# Substitutions in an antibody Fv against an acyl carrier protein

The target is an acyl carrier protein from Actinocrinis sp.: MNARMLTLAPEQREAALREWLVHRLARYLGRLDIDPLVPLAEYGIDSLVALNLYGDVEEELGLPVDVTVVLDYPTVAALAEHLSQQADDSRAQSGTIAPGGTPPRDGRNSERSRP

The starting Fv, numbered sequentially along each chain, is: VH: EVQLVQSGAEVKKPGESLKISCKGSGYRFNKYLLGWVRQMPGKGLEWMGIIAPAFGDARYSPSFQGQVTISADKSISTAYLQWSSLKASDTAMYYCARVHRHTQAFDFWGQGTLVTVSS VL: DIVMTQSPDSLAVSLGERATINCKSSQSLVDIYDQKNNLAWYQQKPGQPPKLLIYWASTRESGVPDRFSGSGSGTDFTLTISSLQAEDVAVYYCQQQLLFSYTFGQGTKVEIK

Predicted structure:
């Protein structure tokens, strides 16, 4: 489901990523008032939130990111823009490889019980 | 396959220090929170705290804040639970568990480390 | 702190009969955005570590038999074993996962009558 947003046109994809990020951060911070343009530090983001969000990006979106990605892009808007660009870069790279395989997942098989 | 392998059973005296370990394999250790759980003899499960191994930051249950230290060495995929001065009431089974990123459920558990503290 | 209370503390059920375990939280466990409940169920057999059975209140973990089902929302949750088997003798725990807090209920011991 979430990986489908990466196939949208760039502006639509970036908007969808903003909504997805706001949703995840609202859950992790227990807040309904996440503004995509406000620095995440003002919401009291910590390393537990950062690790979980980093892991969500890699697992649900299939995007290879550094563990520091949340620190490097300090607003939802900046992070969504970066992830949208990274989806373009990943599609360009995979477009030169023969089709037929799903990339390996870290640890457990994703069909097991993960949404 | 995901595995969490804990260090062996310990028999200690009150006042001694102790550090027990939990080594993860078969998954990206640094991408998951890891939790520690105490089970006193004949009692239920109590979460002690969690750690983000990639950052080394831990959060503790209020009952365990200041009572233990949770740490990790991400280069060897290992988390630790440490006491500076053991008490007889620390006698328990201690489990580590992987925390699922979305559900936050403890989806894989170590085999447990029995710690016995007696005079 | 969120308090998790299970009932009953122990339960004796005949083989093949239904076992029902209740779990109540002191506050709502519903995620405000995706409506998922931050509630899991674990089984612990004697001498073994706990095993995850159910997450998000009602989603069965892979490899868990269909006789195990979870239901409920908000503050009230139920684990049901539809036809108790000999290997289901264990202590069952609920656990909340709200905001990086991971409180367990006190446990419910299930025995064969």
């Amino acid at each position: 489901m979430n990986a489908r947003m990466l196939t949208l046109a760039p502006e639509q994809r970036e908007a969808a990523l903003r909504e997805w990020l706001v949703h995840r951060l609202a859950r992790y911070l227990g807040r309904l008032d996440i503004d995509p343009l406000v620095p995440l530090a003002e919401y009291g983001i910590d390393s537990l939130v950062a690790l979980n969000l980093y892991g969500d990006v890699e697992e649900e979106l299939g995007l290879p990111v550094d563990v520091t990605v949340v620190l490097d892009y300090p607003t939802v808007a900046a992070l969504a823009e970066h992830l949208s660009q990274q989806a373009d870069d990943s599609r360009a790279q995979s477009g030169t490889i023969a089709p037929g395989g799903t990339p390996p997942r870290d640890g457990r098989n994703s069909e097991r019980s993960r949404p | 396959e995901v595995q969490l392998v804990q260090s062996g059973a310990e028999v200690k005296k009150p006042g001694e220090s102790l550090k027990i370990s939990c080594k993860g394999s078969g998954y990206r250790f640094n991408k998951y929170l890891l939790g520690w759980v105490r089970q006193m003899p004949g009692k239920g499960l109590e979460w002690m705290g969690i750690i983000a191994p990639a950052f080394g930051d831990a959060r503790y249950s209020p009952s365990f804040q200041g009572q233990v230290t949770i740490s990790a060495d991400k280069s060897i995929s290992t988390a630790y639970l440490q006491w500076s001065s053991l008490k007889a009431s620390d006698t328990a089974m201690y489990y580590c568990a992987r925390v699922h990123r979305h559900t936050q459920a403890f989806d894989f558990w170590g085999q447990g480390t029995l710690v016995t503290v007696s005079s | 702190d969120i308090v998790m209370t299970q009932s009953p503390d122990s339960l004796a059920v005949s083989l093949g009969e239904r076992a029902t375990i209740n779990c109540k939280s002191s506050q709502s466990l519903v995620d405000i955005y995706d409506q998922k409940n931050n509630l899991a169920w674990y089984q612990q057999k004697p001498g073994q570590p706990p095993k995850l059975l159910i997450y998000w209140a009602s989603t069965r973990e892979s490899g868990v038999p269909d006789r195990f089902s979870g239901s409920g929302s908000g503050t009230d949750f139920t684990l049901t074993i539809s036809s108790l088997q000999a290997e289901d003798v264990a202590v069952y725990y609920c656990q909340q996962q709200l905001l990086f807090s991971y409180t367990f209920g006190q446990g419910t011991k299930v025995e064969i009558k």

Every structure and binding outcome here is computed rather than measured.

## VH Y32R and VL Y33W

What happens to binding in the VH Y32R, VL Y33W variant? It likely stays put, so the starting design remains the template.

In CDR-L1, tryptophan covers the same target residues as tyrosine: H23, A26 and L32. In CDR-H1, arginine only brushes the target's L51 and E59, forming no salt bridge. The pose shifts and VH R101 gains contacts with target N52 and D56, without evident net benefit.

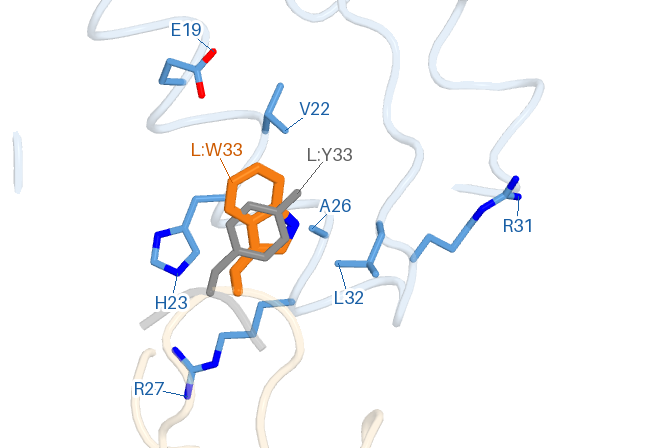
VL Y33W near target H23, A26 and L32, with the old side chain gray, the new one orange and target residues blue. Here and below, any dashes link polar atoms that lie close in one sampled model; the text goes by what most predictions agree on, which may be fewer bonds.

## VH A52I with VL I32N, Y55E and S62R

Would these four substitutions compromise the Fv's hold? Yes, the predicted hold is far weaker, and the template stays.

No reliable bound arrangement emerges, so the cause is uncertain. VH A52 in CDR-H2 lies against target L51, where isoleucine may be too bulky. Asparagine at VL 32 replaces a hydrophobic side chain that met target L32. VL Y55 and S62 have little or no target contact to lose.

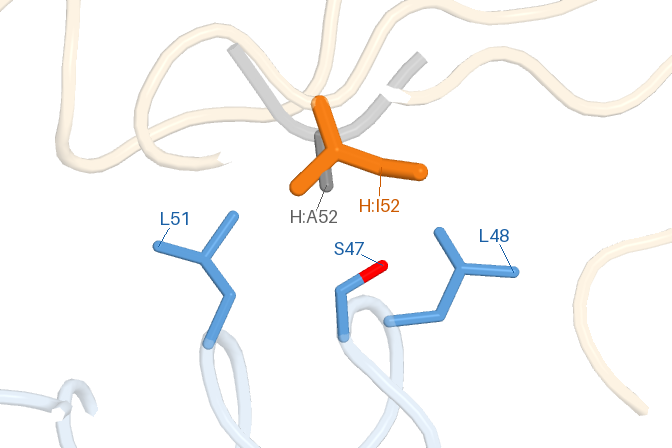
VH A52I with target S47, L48 and L51.

## VH F108E and VL F100I

Is the VH F108E, VL F100I variant a stronger or weaker binder than the template? It is predicted to be stronger and becomes the new template.

In CDR-L3, isoleucine keeps phenylalanine's contacts with target Y28, L48 and V49 but no longer reaches N52. Glutamate in CDR-H3 gives up the contact with R108 in the target's tail. The pose shifts, and VL D31 forms a salt bridge with target R24. Since both substituted positions lose contacts, the gain may come from this repositioning.

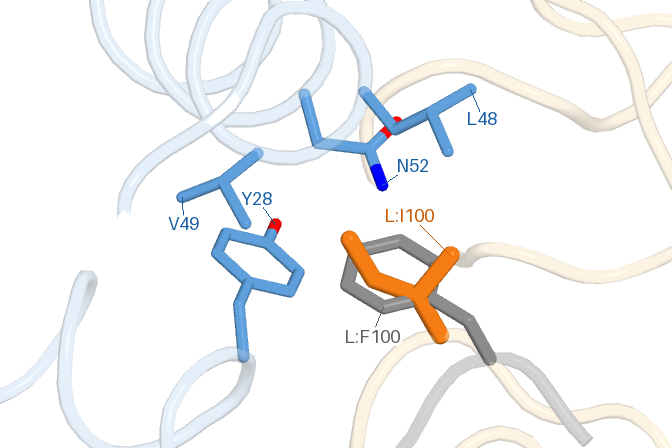
VL F100I with target Y28, L48, V49 and N52.

## VH A54L and VL I32S

Does the VH A54L, VL I32S variant gain or lose affinity? It gains predicted affinity, and both substitutions are carried forward.

Leucine in CDR-H2 reaches the target's hydrophobic V67, whereas alanine had no stable contact. Serine in CDR-L1 only grazes target H23, which isoleucine pressed against in the shifted pose, and VL L98 now meets target R27. Added hydrophobic burial is a plausible explanation, though neither substitution is tested alone.

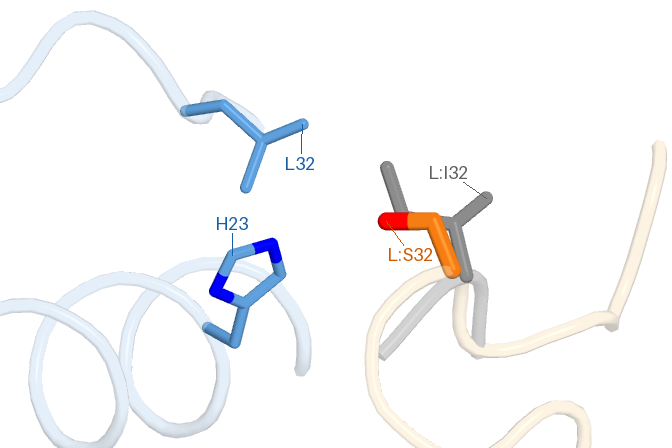
VL I32S with target H23 and L32.

## VH L33F and VL L98F

What happens to binding with VH L33F and VL L98F? It likely goes down, so both leucines stay.

Phenylalanine in CDR-H1 adds target L51 to the existing contacts with L48 and N52, while the one in CDR-L3 still rests on target R27. VL S32 gains a hydrogen bond to target H23, and VL Y33 loses touch with target E19. These contacts do not explain the decline, although rigid rings may fit less comfortably than leucines.

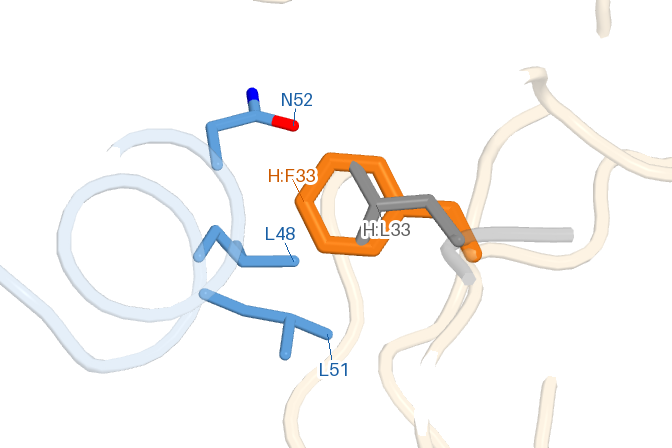
VH L33F with target L48, L51 and N52.

## VH F55Y and VL Y102D

Would VH F55Y with VL Y102D loosen the Fv's grip? Yes, it likely would, and the template is kept.

Tyrosine in CDR-H2 meets the same target residues as phenylalanine, S47, L51 and L71, but its hydroxyl finds no hydrogen-bond partner on this largely nonpolar patch. Aspartate in CDR-L3 loses a faint contact with target N52. Backbone hydrogen bonds to target R27 also change hands, from VH H102 and VL L99 to VL Q97 and L98. Either substitution could be responsible.

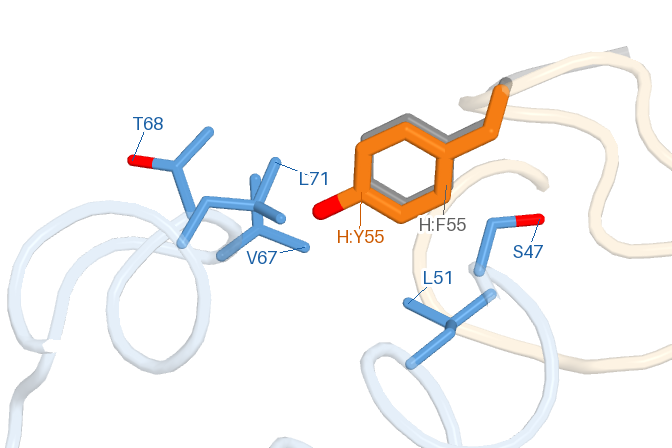
VH F55Y with target S47, L51, V67 and L71.

## VH I50Y and R59N with VL Y33M and L98E

Is this variant stronger or weaker than the template? It is predicted to be much weaker and is set aside.

The complex cannot be modelled with confidence, leaving only the old contacts as clues. In CDR-H2, VH I50 and R59 both touch target L48, and R59 forms a salt bridge with target D46 that neutral asparagine cannot reproduce. Methionine removes the VL Y33 ring from target W20 and H23, while glutamate replaces the leucine lying on target R27. Several supports may fail together.

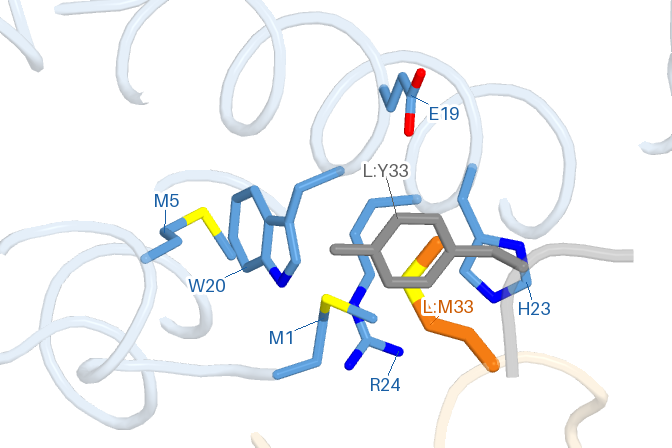
VL Y33M with target M1, E19, W20 and H23.

## VH K31G, L33R and A58W with VL S32R

Do these four substitutions gain or lose affinity for the Fv? They lose a great deal of predicted affinity, and none is kept.

Glycine at VH 31 gives up lysine's hydrogen bond to target Y54 and salt bridge with E58. Arginine at VH 33 hydrogen-bonds to target N52 but places a charge beside the hydrophobic L48 and L51, which is probably costly. VH W58 only skims target L48, and VL R32 finds no lasting partner. VH F55 also loses contact with target L51.

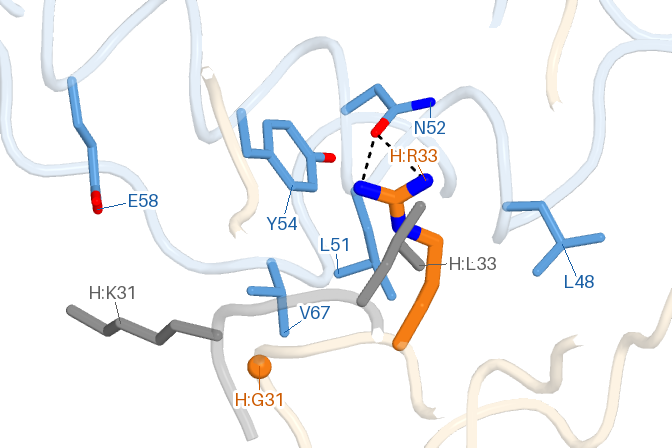
VH L33R and K31G with target L48, L51, N52, Y54 and E58.

## VH K31L and H102E with VL D31A and I100Y

What happens to binding in this variant? It likely goes up, and all four substitutions enter the template.

Tyrosine at VL 100 keeps the packing against target L48 and V49 and adds hydrogen bonds to N52 and the Y28 backbone. In CDR-H3, VH H102 sat against the target's acidic E59 and E60, whereas its glutamate replacement forms a salt bridge with target R27.

VH L31 trades lysine's polar bonds for packing along target G55, E58 and E59, and VL A31 drops the salt bridge with target R24. As the pose shifts, VH R28 pairs with target E58 and VH Y32 hydrogen-bonds to target E59. The new polar pairings plausibly outweigh the lost ones, but the credit cannot be divided.

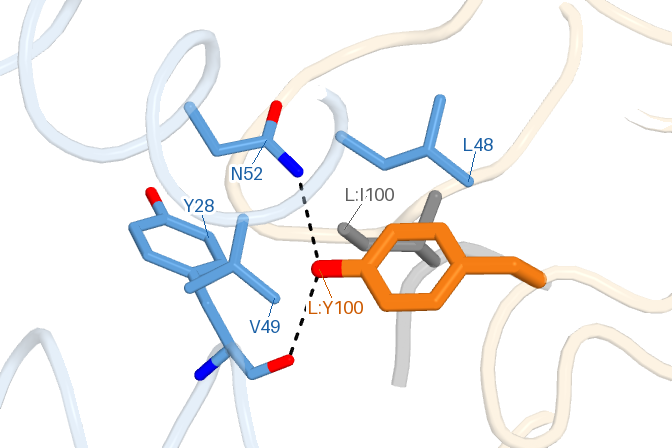
VL I100Y with target Y28, L48, V49 and N52.

## VH L54A, H100N and D107E with VL Y100K

Would these substitutions compromise the hold on the target? Yes, they are expected to, so the template stands.

Lysine at VL 100 retains only target L48, losing V49 and both of tyrosine's hydrogen bonds. A charged, flexible chain probably suits this partly hydrophobic site poorly. Alanine at VH 54 still touches target V67 in this pose, and neither CDR-H3 position engages the target steadily before or after.

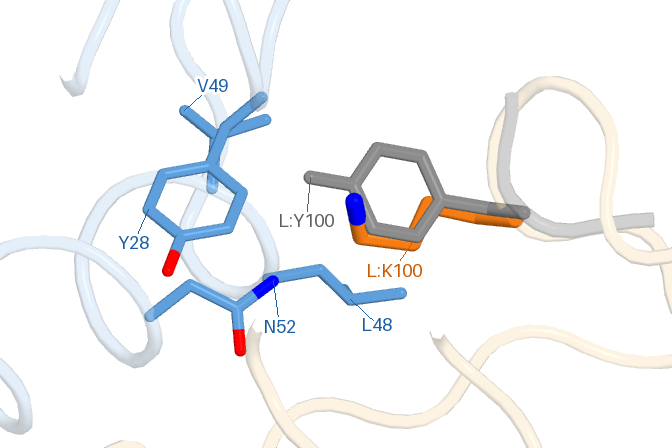
VL Y100K with target Y28, L48, V49 and N52.

## VH R28L, L31F and R101G with VL Y100W

Is this variant a stronger or weaker binder? It is far weaker in the prediction, and the template is unchanged.

Removing both arginines erases the salt bridges from VH 28 to target E58 and from VH 101 to target D56 and E59. VH F31 lies against target Y54, G55 and E58 but offers no charge. VL W100 covers target Y28, L48, V49 and N52 without tyrosine's hydrogen bonds. The pose also shifts, bringing VH E102 near the like-charged target E60. Lost charge complementarity is a likely contributor.

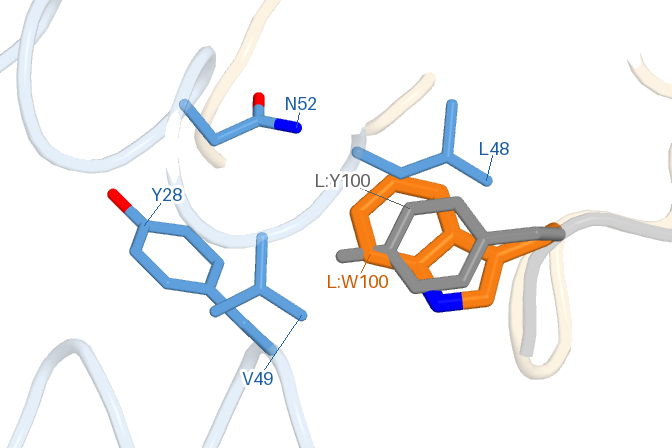
VL Y100W with target Y28, L48, V49 and N52.

## VH I50L and VL Y33F

Does the VH I50L, VL Y33F variant gain or lose affinity? Neither: predicted affinity is about the same, and the template stays.

Leucine at VH 50 touches target L48 more lightly than isoleucine does. Phenylalanine at VL 33 loses the hydrogen bond to target R27 but keeps its packing on A26 and R27 and adds L32. The ring may therefore matter more than the hydroxyl.

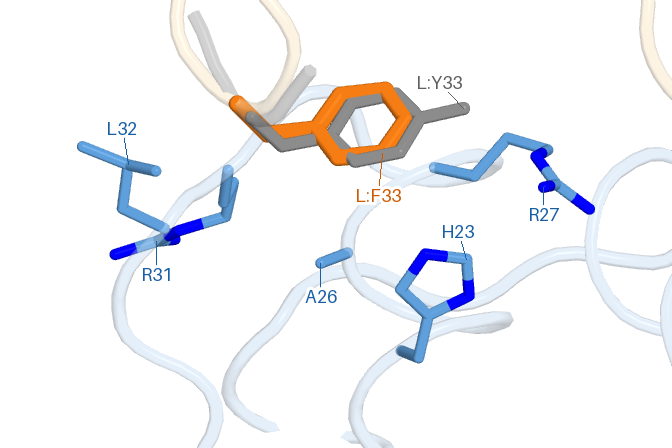
VL Y33F with target A26, R27 and L32.

## VH D57S and VL S32G

What happens to binding with VH D57S and VL S32G? It likely holds steady, and neither substitution is adopted.

Serine in CDR-H2 preserves aspartate's hydrogen bond to target S47, suggesting that the charge is dispensable. Glycine at VL 32, like serine, only skirts the target near G30 and L32. Nearby, VL Y33 loses its hydrogen bond to target R27 while VL D34 gains a salt bridge with it, perhaps an even trade.

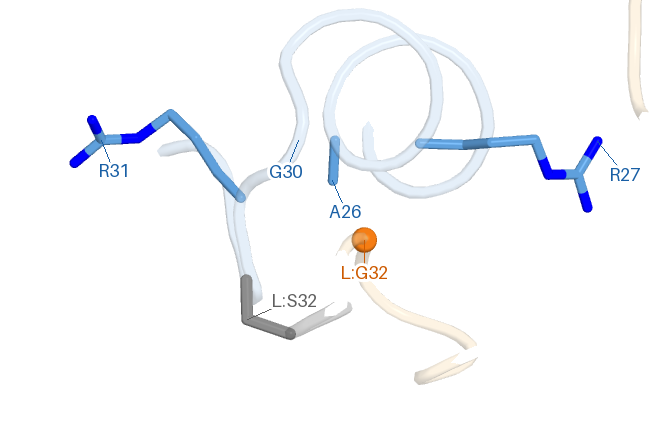
VL S32G with target A26, R27, G30 and R31, the old binder overlaid on the new pose.

## VH Y32F and I50V with VL Y33L and Y100V

Would these substitutions weaken the Fv's hold? Yes, the predicted loss is large, and the template is retained.

Each tyrosine loses its hydrogen bonding to the target: VH 32 to E59, VL 33 to R27, and VL 100 to N52 and the Y28 backbone. Valine at VL 100 reaches only target L48, which valine at VH 50 scarcely touches. VH R101 also loses its bond to the target's G55 backbone. Hydrophobic character alone apparently cannot replace side-chain reach and polar pairing.

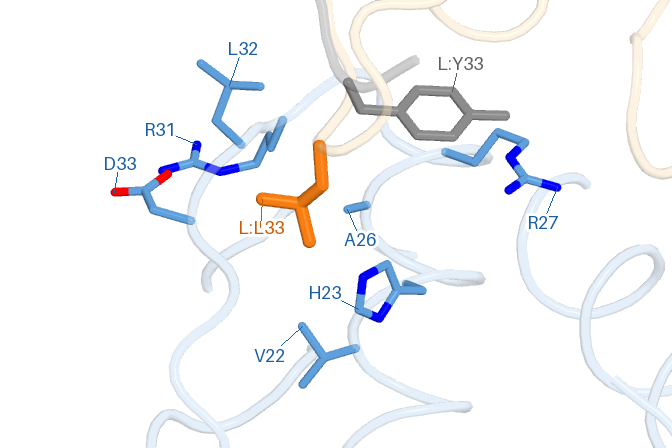
VL Y33L with target A26, R27 and L32.

## The final design

The best design carries VH K31L, A54L, H102E and F108E with VL D31A, I32S and F100Y. It has a confidently modelled interface and is predicted to bind far better than the starting Fv.

Its sequence is: VH: EVQLVQSGAEVKKPGESLKISCKGSGYRFNLYLLGWVRQMPGKGLEWMGIIAPLFGDARYSPSFQGQVTISADKSISTAYLQWSSLKASDTAMYYCARVHRETQAFDEWGQGTLVTVSS VL: DIVMTQSPDSLAVSLGERATINCKSSQSLVASYDQKNNLAWYQQKPGQPPKLLIYWASTRESGVPDRFSGSGSGTDFTLTISSLQAEDVAVYYCQQQLLYSYTFGQGTKVEIK

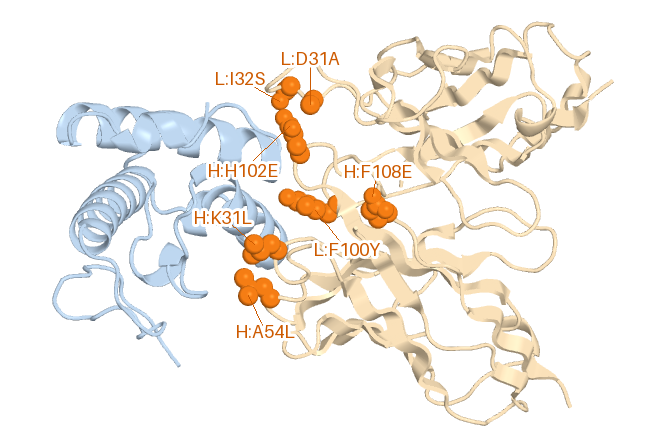
The whole final complex, with the target pale blue, the binder pale orange and side chains that differ from the start as orange spheres.

## What this target wants

The predictions favor nonpolar side chains over the target's L48, L51 and V67, supplied by VH L33, I50, A52, L54 and F55. At VL 100 they favor tyrosine, which packs against target L48 and V49 while hydrogen-bonding to N52 and the Y28 backbone.

Around this core, they favor complementary charges: VH R28 and R101 facing the target's acidic D56, E58 and E59, VH R59 facing target D46, and VH E102 facing target R27. VH Y32 adds a hydrogen bond to target E59. There appears to be more latitude at VL 33 among aromatic rings, at VL 32 among small residues, and at VH 57 among short hydrogen-bonding ones.

The predictions argue against placing charges on the hydrophobic patch, enlarging VH 33 or 52, removing the interface arginines, or replacing VL Y100. Because every variant combines substitutions, each of these preferences remains an inference.